The target is a DUF4180 domain-containing protein from Bacteroidota.

Target sequence: MKIDYVNTGNTQLAVLESDTVVMATVQDAIDILMESSYAGAEAVVAFEHQFPPEFFDLRTGLAGEILQKYSTYNGRLVIVGDFSKITSRSLQDFIRESNRVGRILFLESIDDAIQRL

Starting minibinder sequence: MEEIRRILDRLSREEVEAAWERVKKLRKALLAIRERDGPSPEIEDALELIAWIEYRLQIRYIAIRREEERRR

Predicted complex (target, then binder):
Amino acid sequence: MKIDYVNTGNTQLAVLESDTVVMATVQDAIDILMESSYAGAEAVVAFEHQFPPEFFDLRTGLAGEILQKYSTYNGRLVIVGDFSKITSRSLQDFIRESNRVGRILFLESIDDAIQRL
Amino acid sequence: MEEIRRILDRLSREEVEAAWERVKKLRKALLAIRERDGPSPEIEDALELIAWIEYRLQIRYIAIRREEERRR
Repeated sequence: MKIDYVNTGNTQLAVLESDTVVMATVQDAIDILMESSYAGAEAVVAFEHQFPPEFFDLRTGLAGEILQKYSTYNGRLVIVGDFSKITSRSLQDFIRESNRVGRILFLESIDDAIQRL
Repeated sequence: MEEIRRILDRLSREEVEAAWERVKKLRKALLAIRERDGPSPEIEDALELIAWIEYRLQIRYIAIRREEERRR
């Protein structure tokens, strides 16, 4: 797994480069946050395919636990993907509320992340 | 559900942390039952309620952290 640091003028983003899952556990998410934070990044930008299916099944608790850790450590996580196909009502609601709070953002592109942050 | 939301929105930091830990234990227990017996509508509904509660607790935690920062 490789991290690309992208500067947006006022903010540095840690963009995860991997074709495979790298956010498999809560500890993986913490390790990535710590590394990116040490490098000065304001947010971690990951892609939908970099999370296991368990993340998008709220009943597993994985998303909630990652959100709690990022809140505890004042981190921000952006997940880039196509969320228009989601049919689960609870996941739709979670995404809407998460985007409102701003700790974990579900966005459709890195360009959206750059504009939002 | 509005009653529960109102209660969760007023918890102290200690109450949020304690509630979070108890809810995690409950989720673990329900997942173990689902593994043993297979899914059922009752278990799936309970797991979704737990996920909602966990999220409300996190929102409350963020609010507490913001208030603590403002007071410094």

None of these binders has been made or assayed; all structures and binding effects are predictions.

L47Y underperforms the starting design in silico. In the binder's third helix, L47 rests against target R59, whereas the tyrosine mutant cannot be placed on the target with confidence. A rigid aromatic ring may fit poorly beside that arginine. The starting design remains the parent, the best design so far, from which each mutant is made.

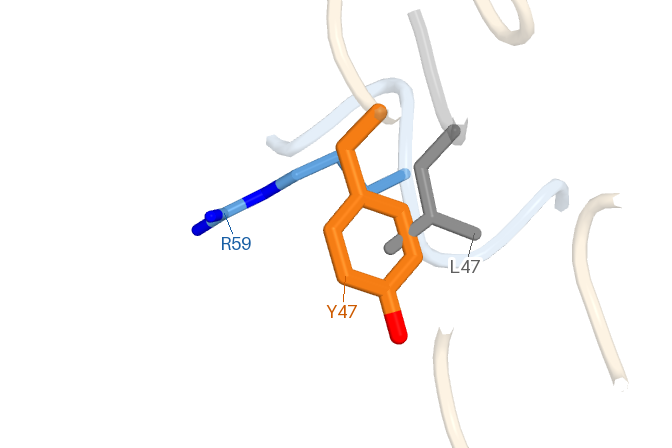
L47Y beside target R59, with the old side chain in gray, the new one in orange and target residues in blue. These views use one predicted model apiece and draw its polar contacts as dashes; the discussion ignores those that don't recur across predictions.

Y55L is predicted to be beneficial. The tyrosine, midway along helix 3, lies against target L67, F94 and E97 and hydrogen-bonds to the backbone of E97 and S98. Leucine gives up those bonds and settles on target L58 and F94. Other contacts rearrange: binder K24 gains a hydrogen bond to target Q68 and binder Q58 reaches target F94, while binder R27 loses its bond to the backbone of target T60. A smaller, wholly nonpolar side chain probably seats the helix better on this hydrophobic patch. Y55L is carried forward.

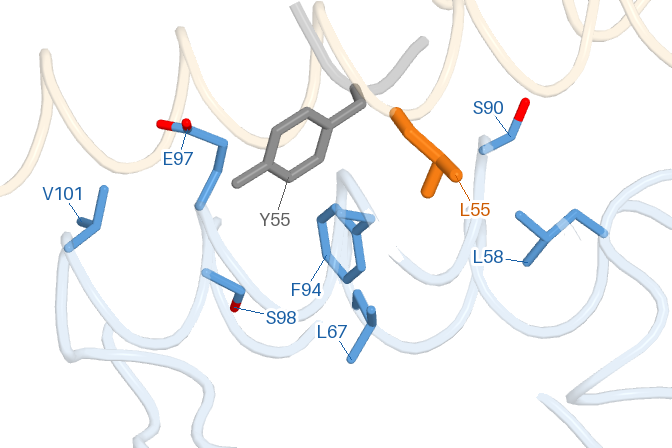
Y55L among target L58, L67, F94, E97 and S98.

With A51E, predicted affinity is far lower than the parent's. The alanine, one helical turn from binder L55, puts its methyl group against target L58, and the mutant has no reliable binding mode. Glutamate likely brings too much bulk, and a charge that is costly to bury, to a close nonpolar contact. Alanine stays.

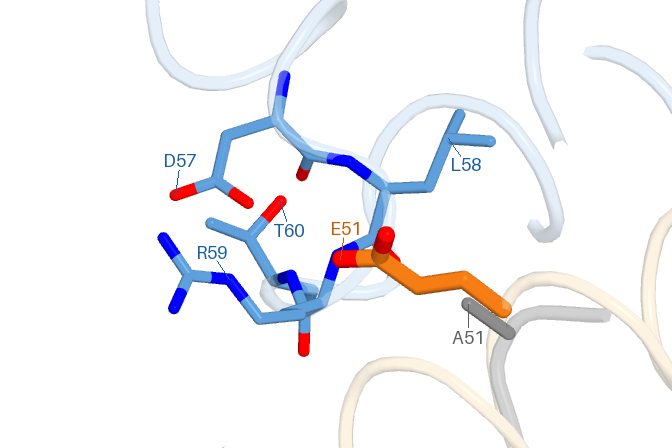
A51E laid onto the parent's pose, near target D57, L58, R59 and T60.

R65K outperforms the parent in silico and is kept. Toward the end of helix 3, the arginine hydrogen-bonds to the backbone of target S71 and T72. Lysine preserves those bonds and adds one to target N74, although a salt bridge between binder E69 and target R103 disappears. Its compact amino group may fit this cluster of acceptors better than the broad guanidinium does.

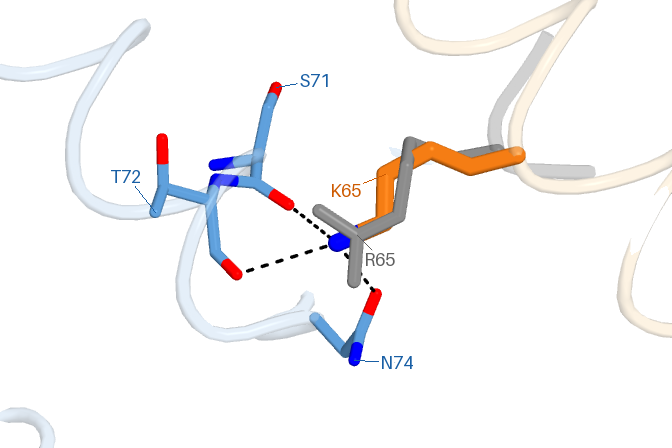
R65K with target S71, T72 and N74.

R5K is predicted to be neutral. Neither side chain at this helix 1 position holds a lasting contact with the target in this pose, and the positive charge is conserved, which is consistent with so little changing. The parent keeps its arginine.

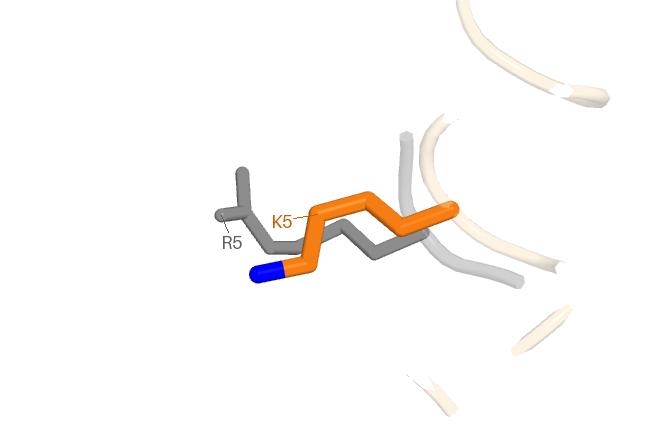
R5K, with no target residue close enough to be drawn.

E44W is expected to reduce affinity sharply. Binder E44, early in helix 3, forms a salt bridge with target R59; with tryptophan in its place, the modelled complex becomes uncertain. The substitution removes a charge and adds a large ring at once, so this mutant alone cannot separate the lost ion pair from crowding. It is set aside.

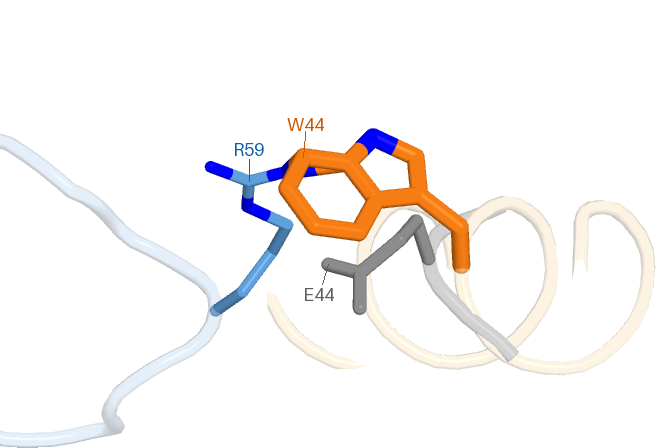
E44W next to target R59.

Predicted affinity is higher with L47R. Like the leucine, the arginine lies against target R59, even though this brings two positive charges together. The binder also shifts on the target: its E48 now meets target S90, and its W52 both touches and hydrogen-bonds to target D93. Binder R34 is no longer near the like charge of target R59, and contacts with target G61 and G64 from binder R27 and E54 are lost. The benefit plausibly comes from the new pose more than from the arginine pair itself. This mutant becomes the parent.

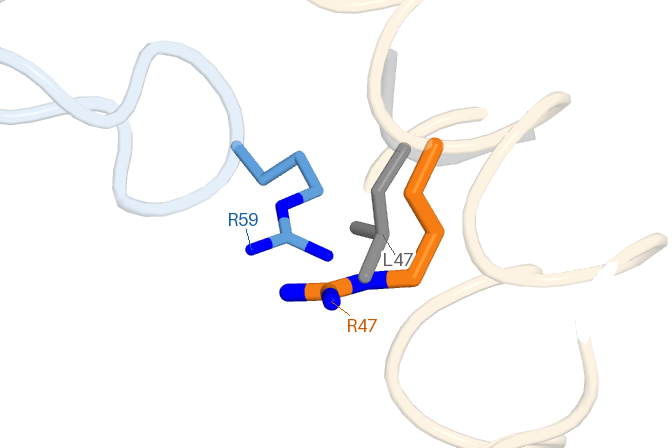
L47R alongside target R59.

Q58H underperforms by a wide margin in silico. In helix 3, the glutamine hydrogen-bonds to the backbone of target G64 and fits against G64 and L67. Histidine touches target G64 and Q68 but makes no such bond, and neither it nor binder I62 now reaches target L67. New contacts elsewhere, including a salt bridge from binder R27 to target E65, do not compensate. Glycine leaves the target's backbone accessible, and a flexible amide seems better able to use that opening than a ring. Glutamine is retained.

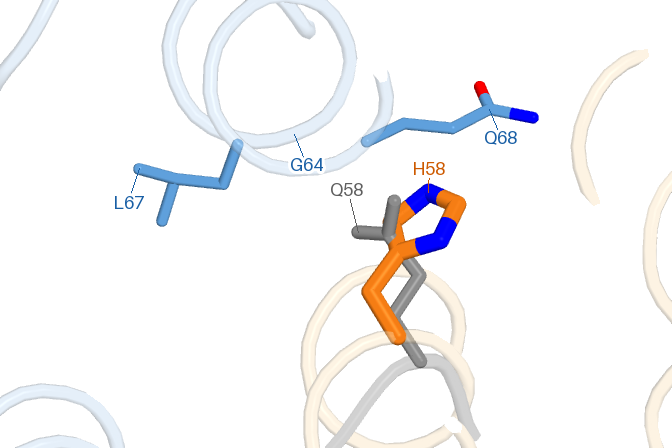
Q58H with target G64, L67 and Q68.

E48K is predicted to be strongly deleterious and is dropped. The helix 3 glutamate sits against target R59 and S90 and hydrogen-bonds to S88 in a target loop. No dependable pose emerges for the lysine mutant. Charge reversal probably does the damage, since lysine cannot accept a hydrogen bond from serine and would be repelled by the target's arginine.

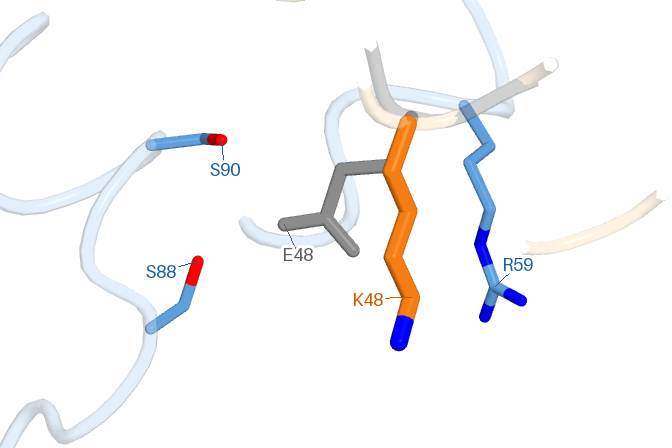
E48K laid onto the parent's pose, near target R59, S88 and S90.

For Q58G, predicted affinity is much lower. Glycine only grazes target L67 and S71, and the glutamine's bond to the backbone of target G64 is gone. Binder E48 also loses touch with target R59, as does binder I59 with target V101, while helix 2 picks up some contacts. Together with the histidine result, this suggests that the position needs the amide's reach and hydrogen bond; glycine may also weaken the helix. The parent is unchanged.

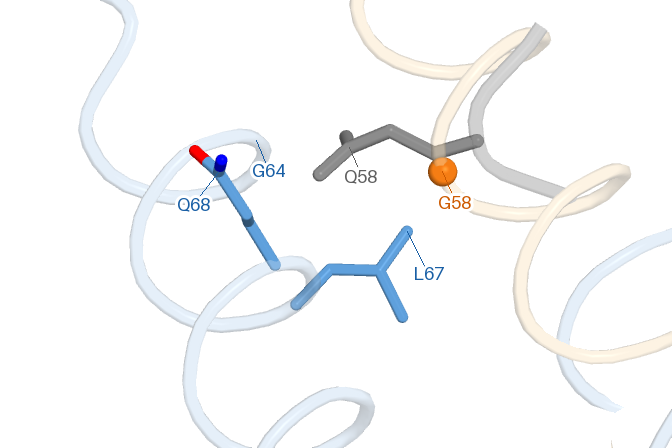
Q58G facing target G64, L67 and Q68.

M1L is expected to reduce affinity substantially. The methionine, in the loop at the binder's N-terminus, leans on target D93, while leucine finds no stable partner. Binder R47 and E48 gain hydrogen bonds to the target's R59 backbone and to its S90, respectively. Losing a peripheral contact does not readily explain so large an effect. Methionine stays.

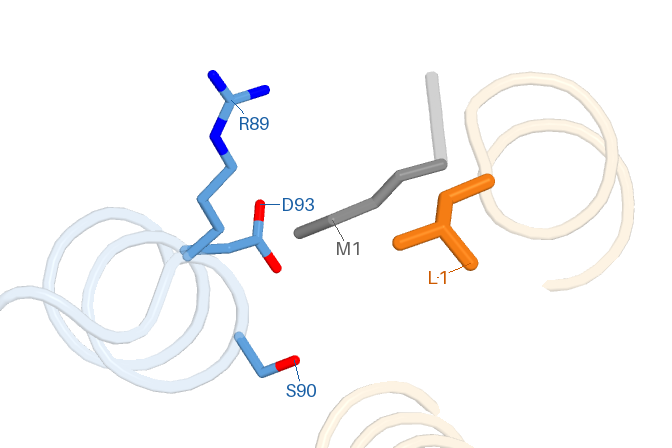
M1L near target R89, S90 and D93.

W52R badly underperforms the parent in silico. From helix 3, the tryptophan covers target S90 and D93 and hydrogen-bonds to D93. Arginine touches and bonds to target S90 only, without the pairing with D93 that its charge might suggest. Binder R5 switches its salt bridge from target D93 to E97, and binder E48 lets go of target R59 and S88. The indole's broad face and fixed donor may hold this part of the interface in register, as a flexible chain cannot. The substitution is not kept.

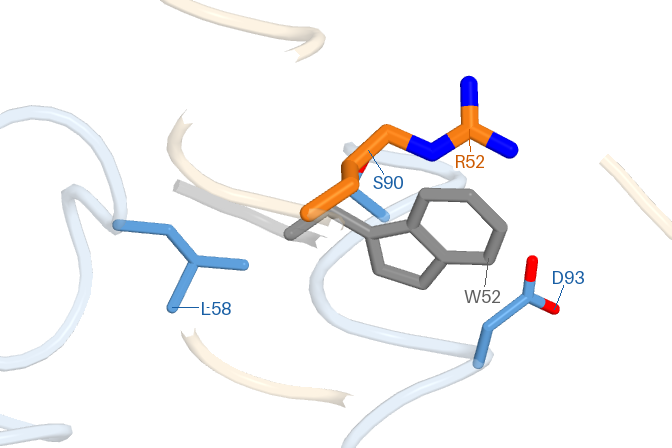
W52R with target L58, S90 and D93.

I59L is expected to enhance affinity greatly. The helix 3 isoleucine already contacts target F94, E97 and V101; leucine keeps all of these and extends to target L67 and S98. The two side chains are the same size, so shape is the likely cause: branching farther from the backbone appears to fill this largely hydrophobic site more completely. Leucine's stronger preference for helices could also help. The mutant is the new parent.

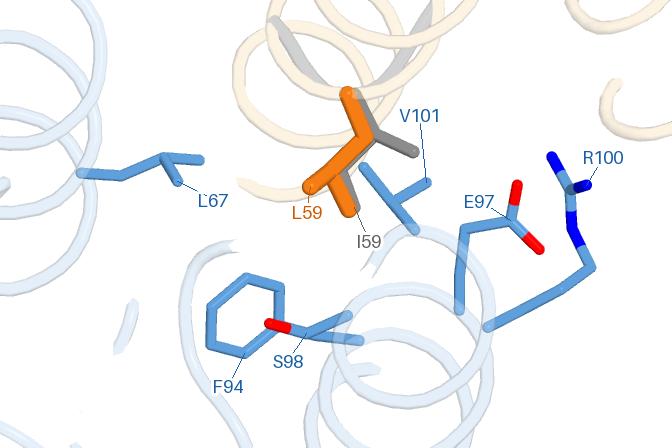
I59L among target L67, F94, E97, S98 and V101.

L55T is predicted to be deleterious. Leucine spans target L58 and F94, whereas threonine reaches only F94. Binder Q58 also comes away from target L67, and binder I62 from target R103, though binder W20 gains contact with target Q68. Threonine is probably too short and polar for a patch where tyrosine seems too large. Leucine remains.

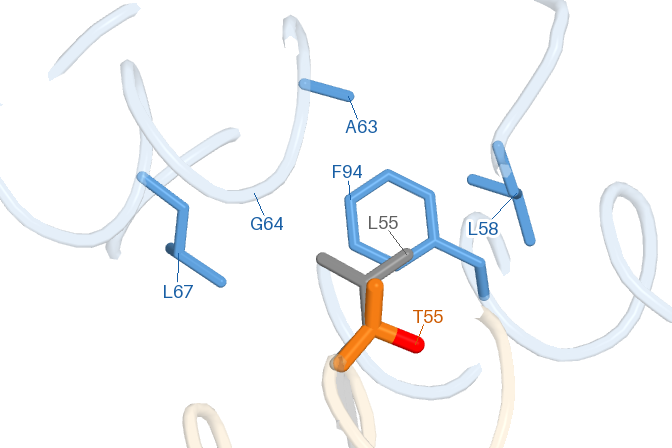
L55T with target L58, A63, G64, L67 and F94.

E48D leaves predicted affinity about the same. Aspartate stays against target R59 and hydrogen-bonds to target S90 in place of S88. Set beside the lysine mutant, this suggests that the carboxylate matters more than the length of the side chain, with either serine able to serve as partner. The parent keeps its glutamate.

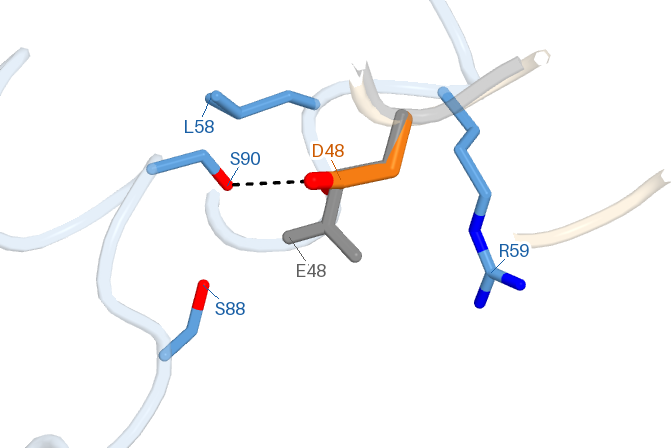
E48D beside target L58, R59, S88 and S90.

R47L, a return to the starting residue, is predicted to be highly deleterious. Leucine still touches target R59 and removes the pairing of like charges, but the pose shifts again. Binder W52 no longer rests on target D93, nor binder R56 on target E97, while W20, K24 and R27 in the binder's second helix gain contacts. This supports the inference that arginine acts through the pose, favoring one in which helix 3 engages the target's acidic residues. R47 is retained.

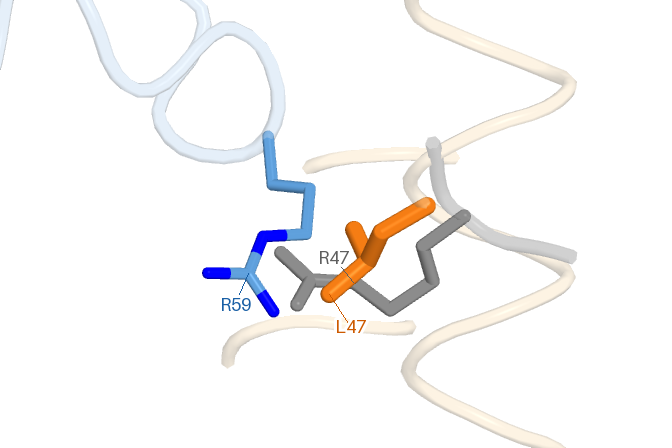
R47L next to target R59.

D9R performs on a par with the parent in silico. In helix 1, the aspartate lies near the like charge of target E97. Arginine turns that into a salt bridge, and binder R5 comes to rest on target D93, but the new side chain also lies against positively charged target R100. One repulsion may simply be traded for another. The substitution is not adopted.

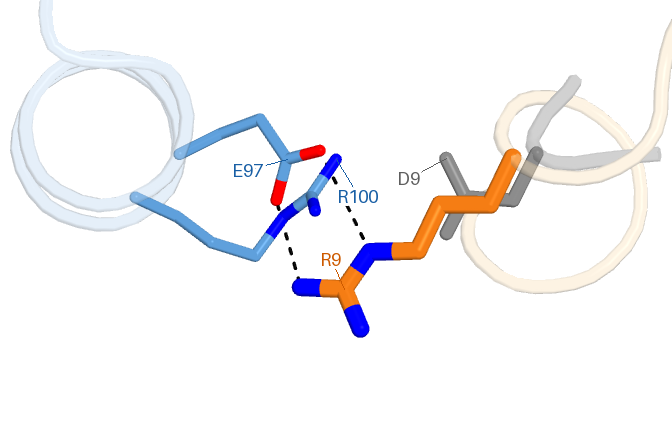
D9R with target E97 and R100.

Predicted affinity is far lower with E44Q. Glutamine is nearly the same size and shape as glutamate, yet it only brushes target R59, where glutamate forms a salt bridge. This points to the negative charge as the essential feature, and its loss could account for the tryptophan result too. Glutamate stays.

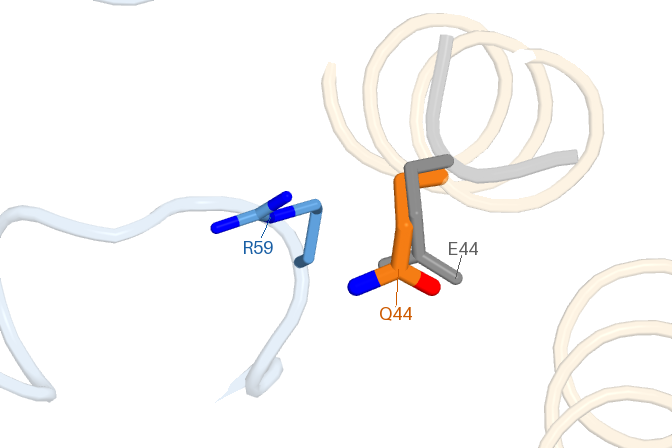
E44Q alongside target R59.

L55D is expected to reduce affinity severely and is discarded. Leucine's contacts with target L58 and F94 vanish, and the binder takes a different pose in which the aspartate hydrogen-bonds to target Y73. Burying a carboxylate on the hydrophobic patch is presumably too costly, a stronger form of the penalty predicted for threonine.

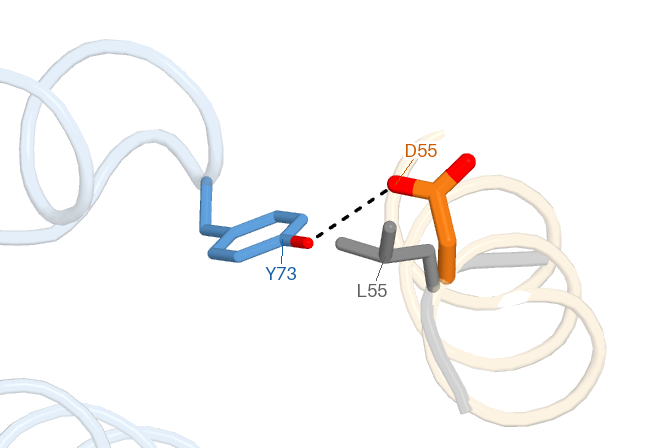
L55D near target Y73, with the parent laid onto the mutant's pose.

The best design overall is L47R+Y55L+I59L+R65K, and its predicted affinity is far higher than that of the starting design. Its interface is modelled with confidence and is carried mainly by helix 3.

Final sequence: MEEIRRILDRLSREEVEAAWERVKKLRKALLAIRERDGPSPEIEDARELIAWIELRLQLRYIAIKREEERRR

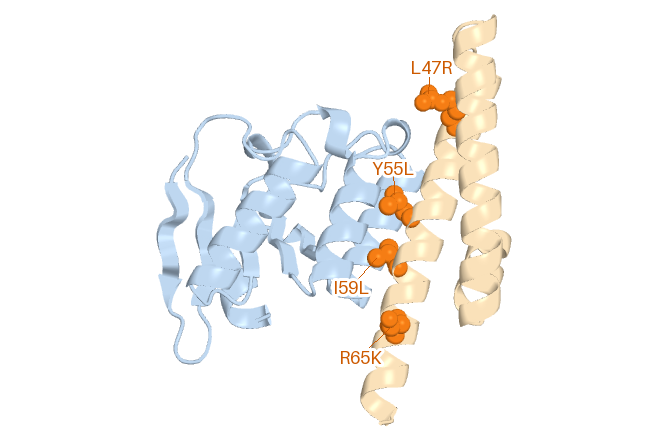
The whole final complex, with the target in pale blue, the binder in pale orange and the side chains that differ from the start as orange spheres.

The predictions favor a binder helix that lays closely fitting nonpolar side chains on the target's L58, L67, F94 and V101. On the binder, that means a small alanine at 51 and leucines at 55 and 59, with I62 continuing the surface. Leucine does better than tyrosine, threonine or aspartate at 55, and much better than isoleucine at 59. Acidic residues at 51 or 55 are especially to be avoided.

Around that core, the predictions favor specific polar partners. Target R59 calls for acidic side chains at binder 44 and 48, with glutamate or aspartate equally acceptable at 48; neutralizing 44 or reversing the charge at 48 is heavily penalized. Binder Q58 suits the backbone at target G64, and binder W52 suits target S90 and D93, and neither tolerates the replacements tried. Binder R56 pairs with target D93 and E97, and binder R66 bonds to the backbone of target V101, though no mutant tests either.

Arginine is preferred to leucine or tyrosine at binder 47, apparently for the pose it brings, so a nearby like charge is not reason enough to remove it. Lysine is favored at binder 65 and methionine at 1, although neither is among the final model's steady contacts. The substitutions tried at binder 5 and 9 make little predicted difference.